Client: Which part of the target does this binder cover?

Consultant: The target is a bacterial S23 ribosomal protein. The binder, a 75-residue helical minibinder, covers a largely greasy patch on its helices, edged by lysines and arginines, plus nearby loops with exposed backbone. Everything discussed here, structures and effects alike, is computed rather than measured: likely, but unverified.

Client: These are the sequences.
Target: MAGKGEIKSYRDLLIWQKGMELAKRVYTLTRVFPNDERFGLTAQMRRAAVSVPSNIAEGQARHGRLEFVHFLSHAEGSLAEVDTQLTLAVELGYCRPCDADRSLVTVAELQKMLASLRGKLAGRLTLHHEPTAALVPSH
Starting binder: SEEVKITVEDFIEFLEGKDPKIKEKAIEILEKKGKDIETLNEMLKDPELREVVEDFIFDKQLAHIDKELKKEFGQ

Computed backbone of the complex, before any changes:
């Protein structure tokens, strides 16, 4: 019963879907990390990766523009954390560069999408009234 | 298009998940002043209703931007 192109929940958002994809990739990748990182880098990376879609979902669920922008900022911070941790994992030899590449590409895509979305939503809202015009946000 | 198209019917549906007192006030105003965009603009000036109208517009903005992202990033 999803509307034609409507957002009925955060699950319909590409950024949430890509965030979930990133989290799954990080879980898969970290399975090969040394066992002594189970409560170290592995746990930290998984927490940061899960935080990305979690913040997107929390922001959307509140239905407030400024609240959503706030949660997007937290998701962006978590992405920077995952990027750093993936890079560190490769440099420590916990995985090969080619094993981390898909996750790093997904991080970069999400960073671009979140920055664009946050920038477009930061403006003040204004409804325009014109003869056949639809309502538009200010900005 | 960069315009975000909305309808009053969409707004009424959006109200279903909101505080019943806010929903009742918004519906009453729509019935008294007309189910049109001009009435939504007037609600933006009402301190009690401004937030729910802004939230509605935001949901429509988000849907529009998400559609654009799906075109660009392959979904």
């Amino acid at each position: 019963m999803a509307g034609k192109g409507e957002i009925k929940s955060y699950r319909d958002l590409l950024i949430w879907q890509k965030g979930m994809e990133l989290a799954k990739r990080v879980y898969t990748l970290t399975r090969v990390f040394p066992n002594d990182e189970r409560f170290g880098l592995t746990a930290q990376m998984r927490r940061a990766a899960v935080s990305v879609p979690s913040n997107i979902a929390e922001g959307q669920a509140r239905h407030g523009r400024l609240e959503f922008v706030h949660f997007l900022s937290h998701a962006e911070g978590s992405l920077a954390e995952v990027d750093t941790q993936l890079t560190l994992a490769v440099e420590l030899g916990y995985c090969r560069p080619c094993d981390a590449d898909r996750s790093l590409v997904t991080v970069a895509e999400l960073q671009k999408m979140l920055a664009s979305l946050r920038g477009k939503l930061a403006g003040r809202l204004t409804l325009h009234h014109e003869p056949t015009a639809a309502l538009v946000p200010s900005h | 298009s960069e315009e975000v198209k909305i309808t009053v019917e969409d707004f009424i549906e959006f109200l279903e998940g909101k505080d019943p007192k806010i929903k009742e006030k918004a519906i009453e105003i729509l019935e008294k002043k007309g189910k049109d965009i001009e009435t939504l603009n007037e609600m933006l000036k009402d301190p009690e209703l401004r937030e729910v109208v802004e939230d509605f517009i935001f949901d429509k903005q988000l849907a529009h931007i998400d559609k654009e992202l799906k075109k660009e990033f392959g979904q």

Consultant: In that start, the binder's helix 4 does most of the work. Its F58, L62, I65, L69 and F73 lie against the target's F68, M113, L117 and L121, among others, while D66 and K70 hydrogen-bond to target backbone at L14 and D12. Helix 3 and the N-terminal loop touch the target's tail, from L127 onward.

Client: The start is the incumbent, then. The first variant makes two changes: D10E in helix 1, where D10 has no steady contact, and E54Q in helix 4, where E54 touches the target's L125. How would you classify the effect on affinity: enhancing, neutral or detrimental?

Consultant: Neutral, by prediction, so the start remains the incumbent. E10 comes near the target's E6, a like charge, and Q54 loses L125. Neither contact seems to count for much.

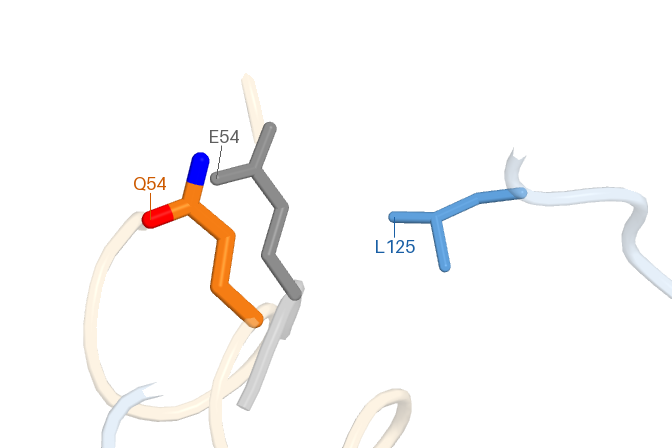
E54Q on the binder, with the old side chain in gray, the new one in orange and the target's L125 in blue. The close-ups each come from a single predicted structure, whose polar contacts are dashed; only those that persist from model to model count as bonds in the text.

Client: Next, three changes in helix 4: I57M, Q61Y and L69V. I57 packs against the target's L125 and L127, Q61 against P137, and L69 against M113. How well does the binder bind after that?

Consultant: Probably less well than before; the start stays. Yet M57 also reaches T126 and L135, Y61 hydrogen-bonds to the backbone of K120, and V69 touches both M113 and L117. The contacts don't explain the drop.

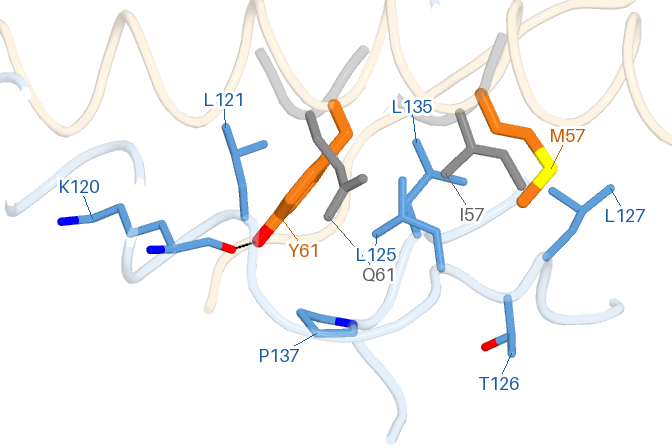
Q61Y and I57M, with the target's K120, L121, L125, T126, L127, L135 and P137.

Client: Does pairing E3M with D10T make the start bind better? E3, in the N-terminal loop, lies on the target's V136; D10 touches nothing steadily.

Consultant: No, predicted binding stays about the same, and the start is kept. M3 only grazes V136 and T10 makes no steady contact. This edge of the interface appears to contribute little.

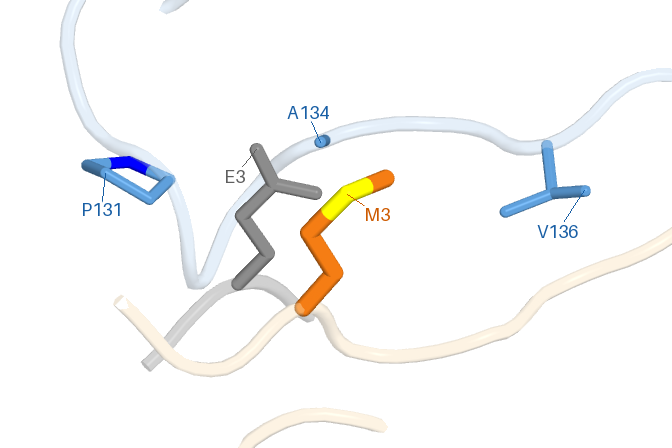
E3M, with the target's P131, A134 and V136.

Client: Is the variant with E3A, I37V and E38A predicted to be the better binder? I37, in helix 3, packs on the target's L135, and its neighbor E38 has no steady contact.

Consultant: No, it is predicted comparable, so the start holds. A3 loses V136, V37 moves to the target's H128, and A38 stays free. The pose shifts a little. Valine is still greasy, which may be why the swap is tolerated.

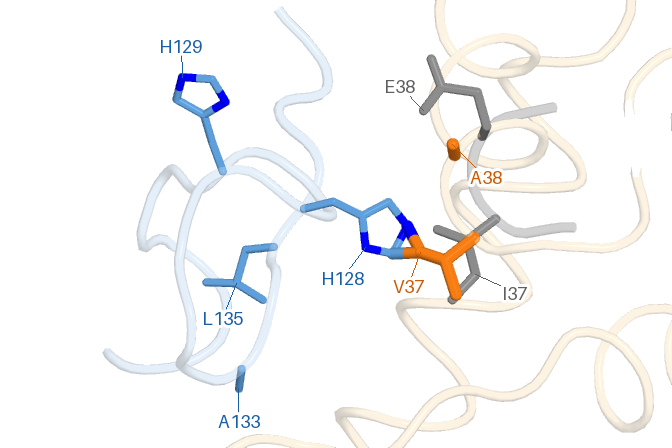
I37V and E38A, with the target's H128, H129, A133 and L135.

Client: Now V53A, Q61L and D66Q, all in helix 4. V53 has no steady contact and Q61 touches P137. D66 packs on the target's I7 and L13 and hydrogen-bonds to the backbone of L14. Enhancing, neutral or detrimental?

Consultant: Detrimental, by prediction; the start remains. Q66 keeps I7 and L13 and hydrogen-bonds to the backbone of both D12 and L14, while L61 trades P137 for L121. Elsewhere K70 loses its hydrogen bond to D12. Which change does the harm is unresolved.

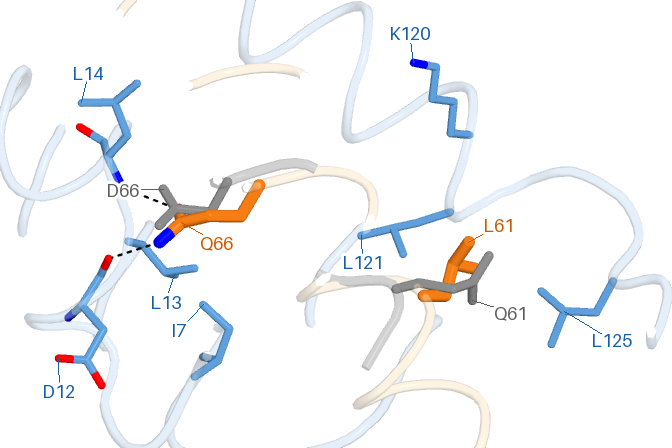
D66Q and Q61L, with the target's I7, D12, L13, L14, K120, L121 and L125.

Client: How well does the start bind after V4A and L62R? V4, in the loop, just grazes V136; L62, in helix 4, packs on the target's L13, F68 and L117.

Consultant: Probably less well, so it isn't carried forward. R62 keeps F68 and gains a hydrogen bond to the target's Q60, but loses L13 and L117; A4 touches nothing steadily. A likely reason is that a charged side chain suits this greasy spot poorly.

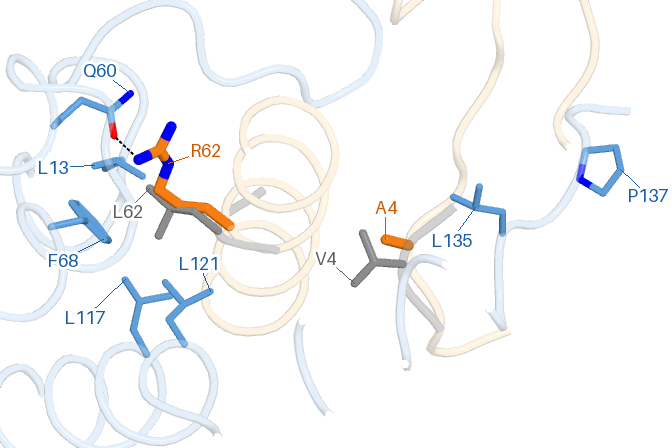
L62R and V4A, with the target's L13, Q60, F68, L117, L121, L135 and P137.

Client: Do F58M and D66F help? F58, in helix 4, spans the target's H63, G64, R65, F68 and L121, and D66 has the contacts you described.

Consultant: No, predicted binding is much worse, and the start stays. The model no longer settles on a reliable placement for the binder, so there are no new contacts to read. The pair removes an aromatic ring and a polar group at once, and either loss could be responsible.

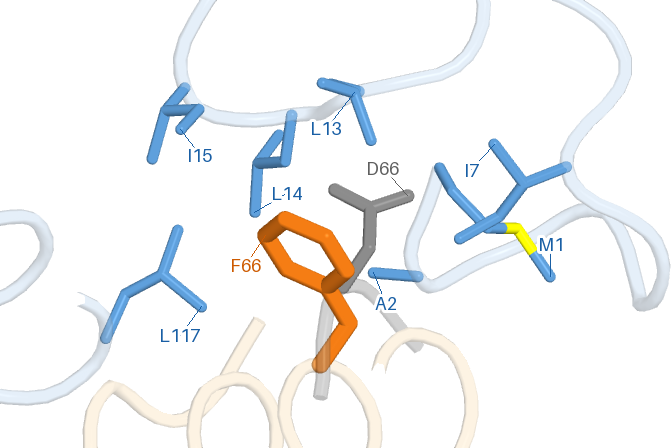
D66F, with the target's M1, A2, I7, L13, L14, I15 and L117.

Client: Is V4P, I57L and D66N predicted to be the better binder? V4 grazes V136, I57 packs on L125 and L127, and D66 is as before.

Consultant: Yes, predicted better, and it becomes the incumbent. P4 now packs on the target's L125, and L57 adds R124 to its two leucines. N66 hydrogen-bonds to the backbone of D12 and L14 and keeps L13. Asparagine is polar without a charge, which may suit exposed backbone, but the three changes came together.

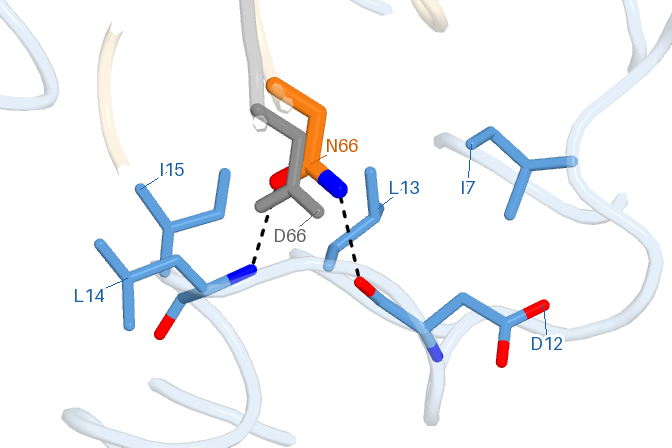
D66N, with the target's I7, D12, L13, L14 and I15.

Client: On that new incumbent, take N41L, D59W and F73H. N41, in helix 3, touches the target's L127 and H129. In helix 4, D59 sits near E6, a like charge, and F73 packs on K112 and M113. How would you classify this one?

Consultant: Detrimental, by prediction; the incumbent stays. L41 loses its contacts, W59 gains I7 and Q60, and H73 keeps only M113. The smaller, more polar histidine probably covers less greasy surface, though the lost N41 contacts may matter too.

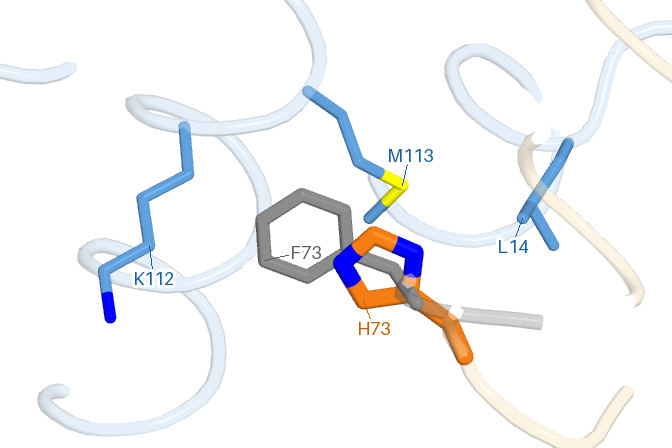
F73H, with the target's L14, K112 and M113.

Client: After L44K and D59E, how well does it bind? L44, in helix 3, brushes the target's R124 and L127, and D59 is still near E6.

Consultant: Probably about as well, so the incumbent is unchanged. K44 brushes L125 and L127, and E59 grazes I7. Light contacts are replaced by light contacts, which fits a small effect.

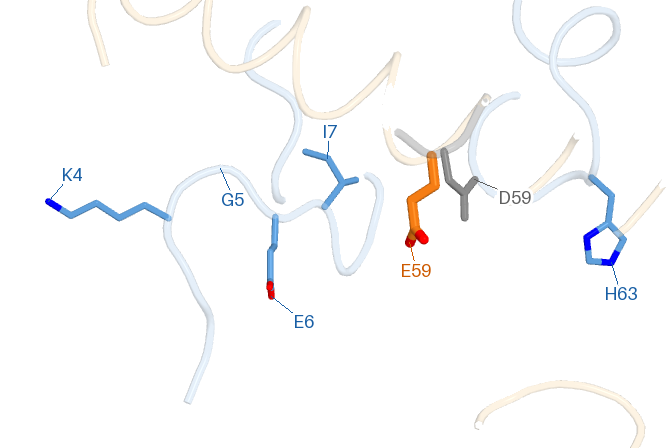
D59E, with the target's K4, G5, E6, I7 and H63.

Client: Does L62F with N66T make it bind better? In the incumbent, L62 packs on I7, L13, F68 and L117, and N66 holds the backbone of D12 and L14.

Consultant: No, it is predicted to bind far worse; the incumbent stays. The binder has no dependable modelled placement, so its contacts can't be read. Phenylalanine's bulk may not fit where leucine did, but N66T could equally be to blame.

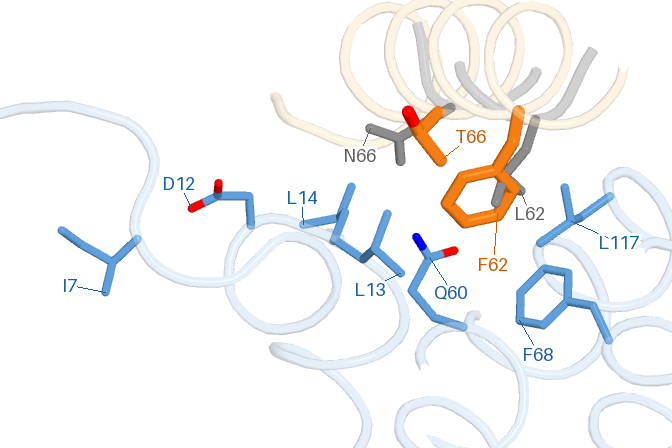
L62F and N66T, with the target's I7, D12, L13, L14, Q60, F68 and L117.

Client: Is D59M plus N66I predicted to be better? D59 sits near E6; N66 has its backbone hydrogen bonds and L13.

Consultant: No, predicted much worse, and it is dropped. M59 brushes the target's Q60 and H63. I66 still packs on L13 but loses both hydrogen bonds, as a purely greasy side chain must. That is a plausible cause, though L62 also loses L13 and L69 loses M113.

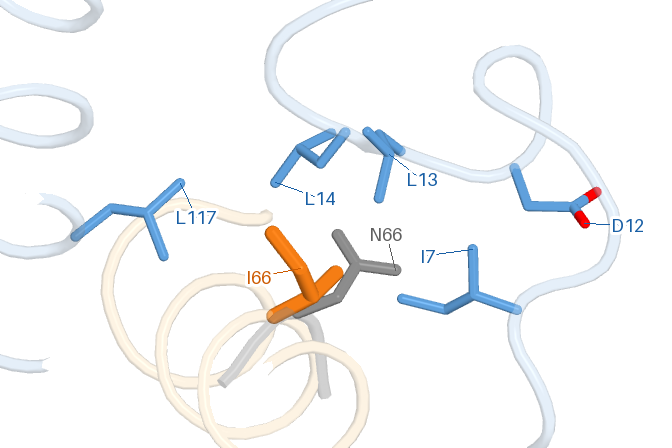
N66I, with the target's I7, D12, L13, L14 and L117.

Client: Then Q61V and A63Y, both in helix 4. In the incumbent, Q61 hydrogen-bonds to the backbone of K120 and G123 and packs on L121 and L125, while A63 grazes I7. What is the effect?

Consultant: Detrimental, by prediction; the incumbent stands. V61 keeps both leucines and adds L135, but can't make the hydrogen bonds, a likely cost. Y63 packs on the target's G5, E6 and I7, with no evident gain.

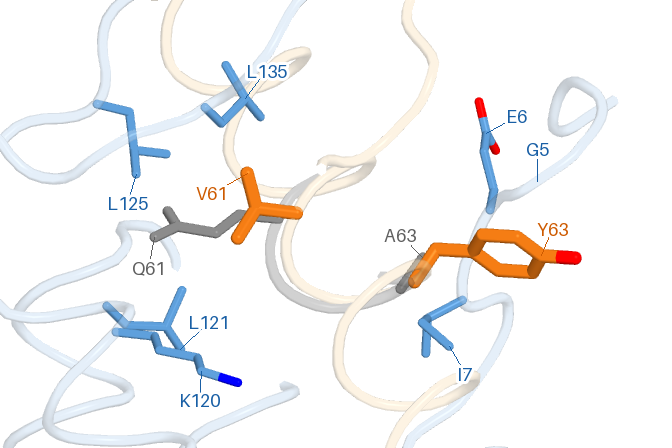
Q61V and A63Y, with the target's G5, E6, I7, K120, L121, L125 and L135.

Client: How does it bind after L40E and L69Y? L40, in helix 3, brushes the target's L127, and L69, in helix 4, packs on M113.

Consultant: Probably less well, so the incumbent is kept. Y69 gains I15 and L117 and hydrogen-bonds to the backbone of M113 and L117, while E40 packs on L127 and H128. But the pose shifts, and I37 and N41 both lose L127. The larger tyrosine may force that shift, though L40E could also cause it.

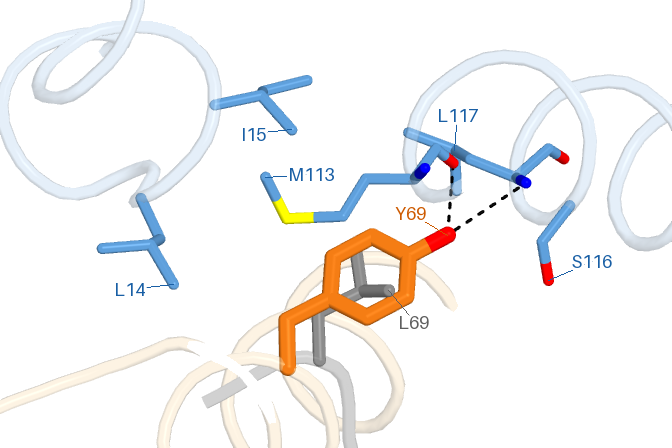
L69Y, with the target's L14, I15, M113, S116 and L117.

Client: Do E54D, Q61Y and N66V improve binding? E54 brushes R124; Q61 and N66 are as you've described them.

Consultant: No, predicted binding falls sharply, and the incumbent stays. Again the modelled placement is unreliable. Valine can't replace N66's side-chain hydrogen bonds, which may contribute, but the trio can't be separated.

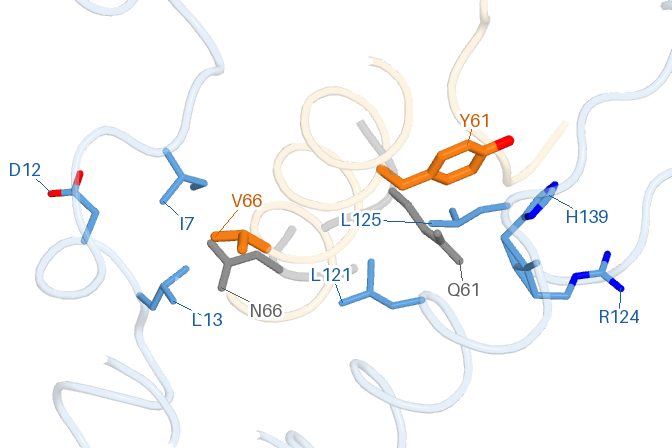
Q61Y and N66V, with the target's I7, D12, L13, L121, R124, L125 and H139.

Client: Is K5E, E54Q and G74L the better binder? K5, in the N-terminal loop, touches nothing steadily, E54 brushes R124, and G74, near the C-terminus, grazes L14.

Consultant: No, it is predicted comparable; the incumbent remains. L74 packs on the target's L14, E5 stays free, and Q54 lets go of R124. One greasy contact at the edge seems to add little.

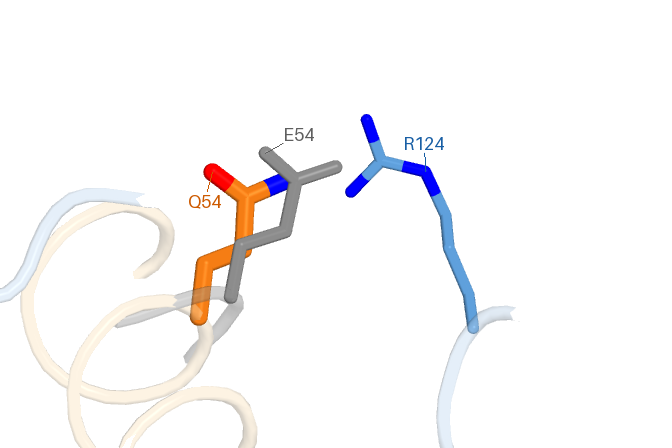
E54Q on the current incumbent, with the target's R124.

Client: Now F14L in helix 1, with K60H and L62I in helix 4. F14 and K60 have no steady contact; L62 packs on I7, L13, F68 and L117. Enhancing, neutral or detrimental?

Consultant: Strongly detrimental, by prediction, so the incumbent stays. L14 and H60 still touch nothing steadily. I62 keeps F68 and gains L121, but loses I7, L13 and L117. Isoleucine is just as greasy, so its different shape may be the problem.

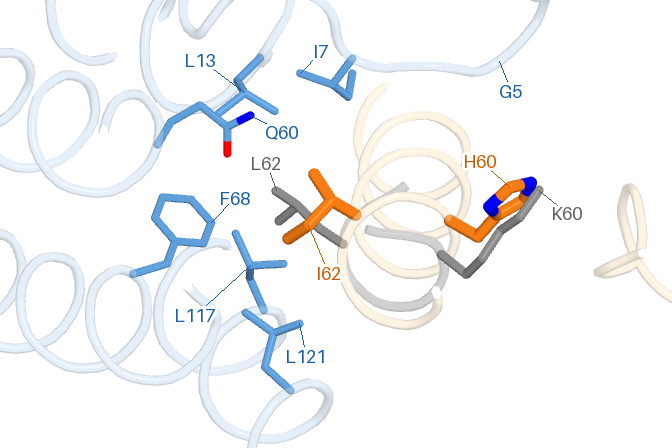
L62I and K60H, with the target's G5, I7, L13, Q60, F68, L117 and L121.

Client: How well does it bind after L44R and I65L? L44 brushes R124 and L127; I65, in helix 4, packs on the target's L117, K120 and L121.

Consultant: Probably better than before, and this becomes the incumbent. R44 hydrogen-bonds to the backbone of L125, despite sitting near R124's like charge. L65 keeps all three neighbors, and L69 now reaches L117. The new hydrogen bond may help, but the two changes aren't separated.

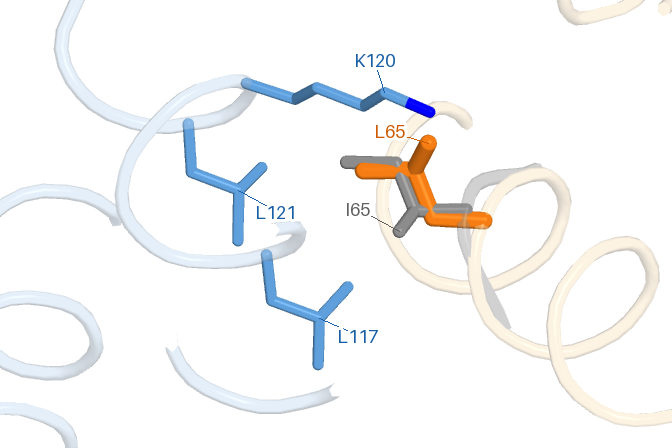
I65L, with the target's L117, K120 and L121.

Client: On this incumbent, does the set R50V, D55N and K67E help? All three are in helix 4. R50 and K67 have no steady contact, and D55 brushes H63 and G64.

Consultant: No, it is predicted to bind far worse, and the incumbent stays. V50 touches nothing, N55 brushes H63, G64 and R65, and E67 packs on G5. The pose shifts, and P4 and I6 lose their hold on L125 and L127. That loss fits the drop, but not which change causes it.

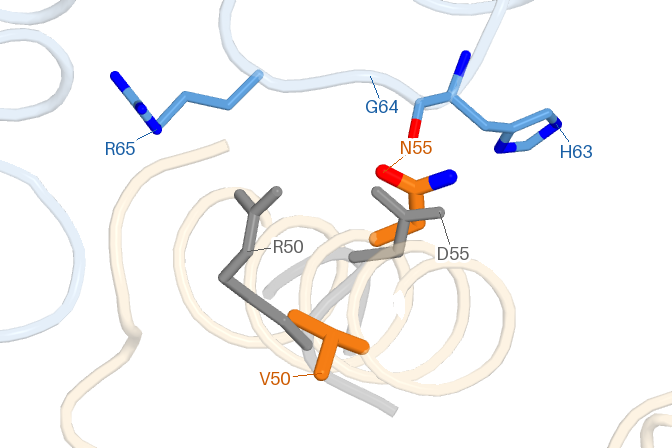
D55N and R50V, with the target's H63, G64 and R65.

Client: Which design stands at the end?

Consultant: The one with L44R and I65L, built on V4P, I57L and D66N. It is predicted to bind far better than the start.
Final binder: SEEPKITVEDFIEFLEGKDPKIKEKAIEILEKKGKDIETLNEMRKDPELREVVEDFLFDKQLAHLNKELKKEFGQ

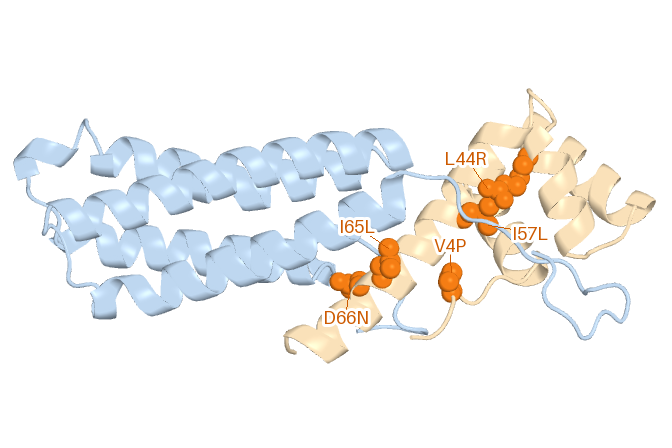
The whole final complex, with the target in pale blue, the binder in pale orange and the side chains that differ from the start as orange spheres.

Client: So what does this target want from a binder?

Consultant: The predictions favor a greasy ridge along helix 4. Leucine at 57, 62, 65 and 69 and phenylalanine at 58 and 73 cover the target's F68, M113, L117, L121 and L125. Position 62 looks strictest: arginine, phenylalanine and isoleucine all come with losses, though always in company.

Polar side chains belong where target backbone is exposed. N66 serves D12 and L14, and every threonine, valine, isoleucine or phenylalanine variant there is predicted far worse. Glutamine makes the same hydrogen bonds yet sits in a losing set, so bonding alone isn't enough. Q61 serves K120; tyrosine, leucine and valine there all appear in losing sets. R44 serves L125, with P4 and I6 greasy beside it.

Positions 3, 10 and 38 seem forgiving, as does E54Q. What to avoid is charge or extra bulk at 62, purely greasy side chains at 66, and changing 50, 55 and 67 together. Since nearly all these changes were combined, each single-position lesson remains an inference.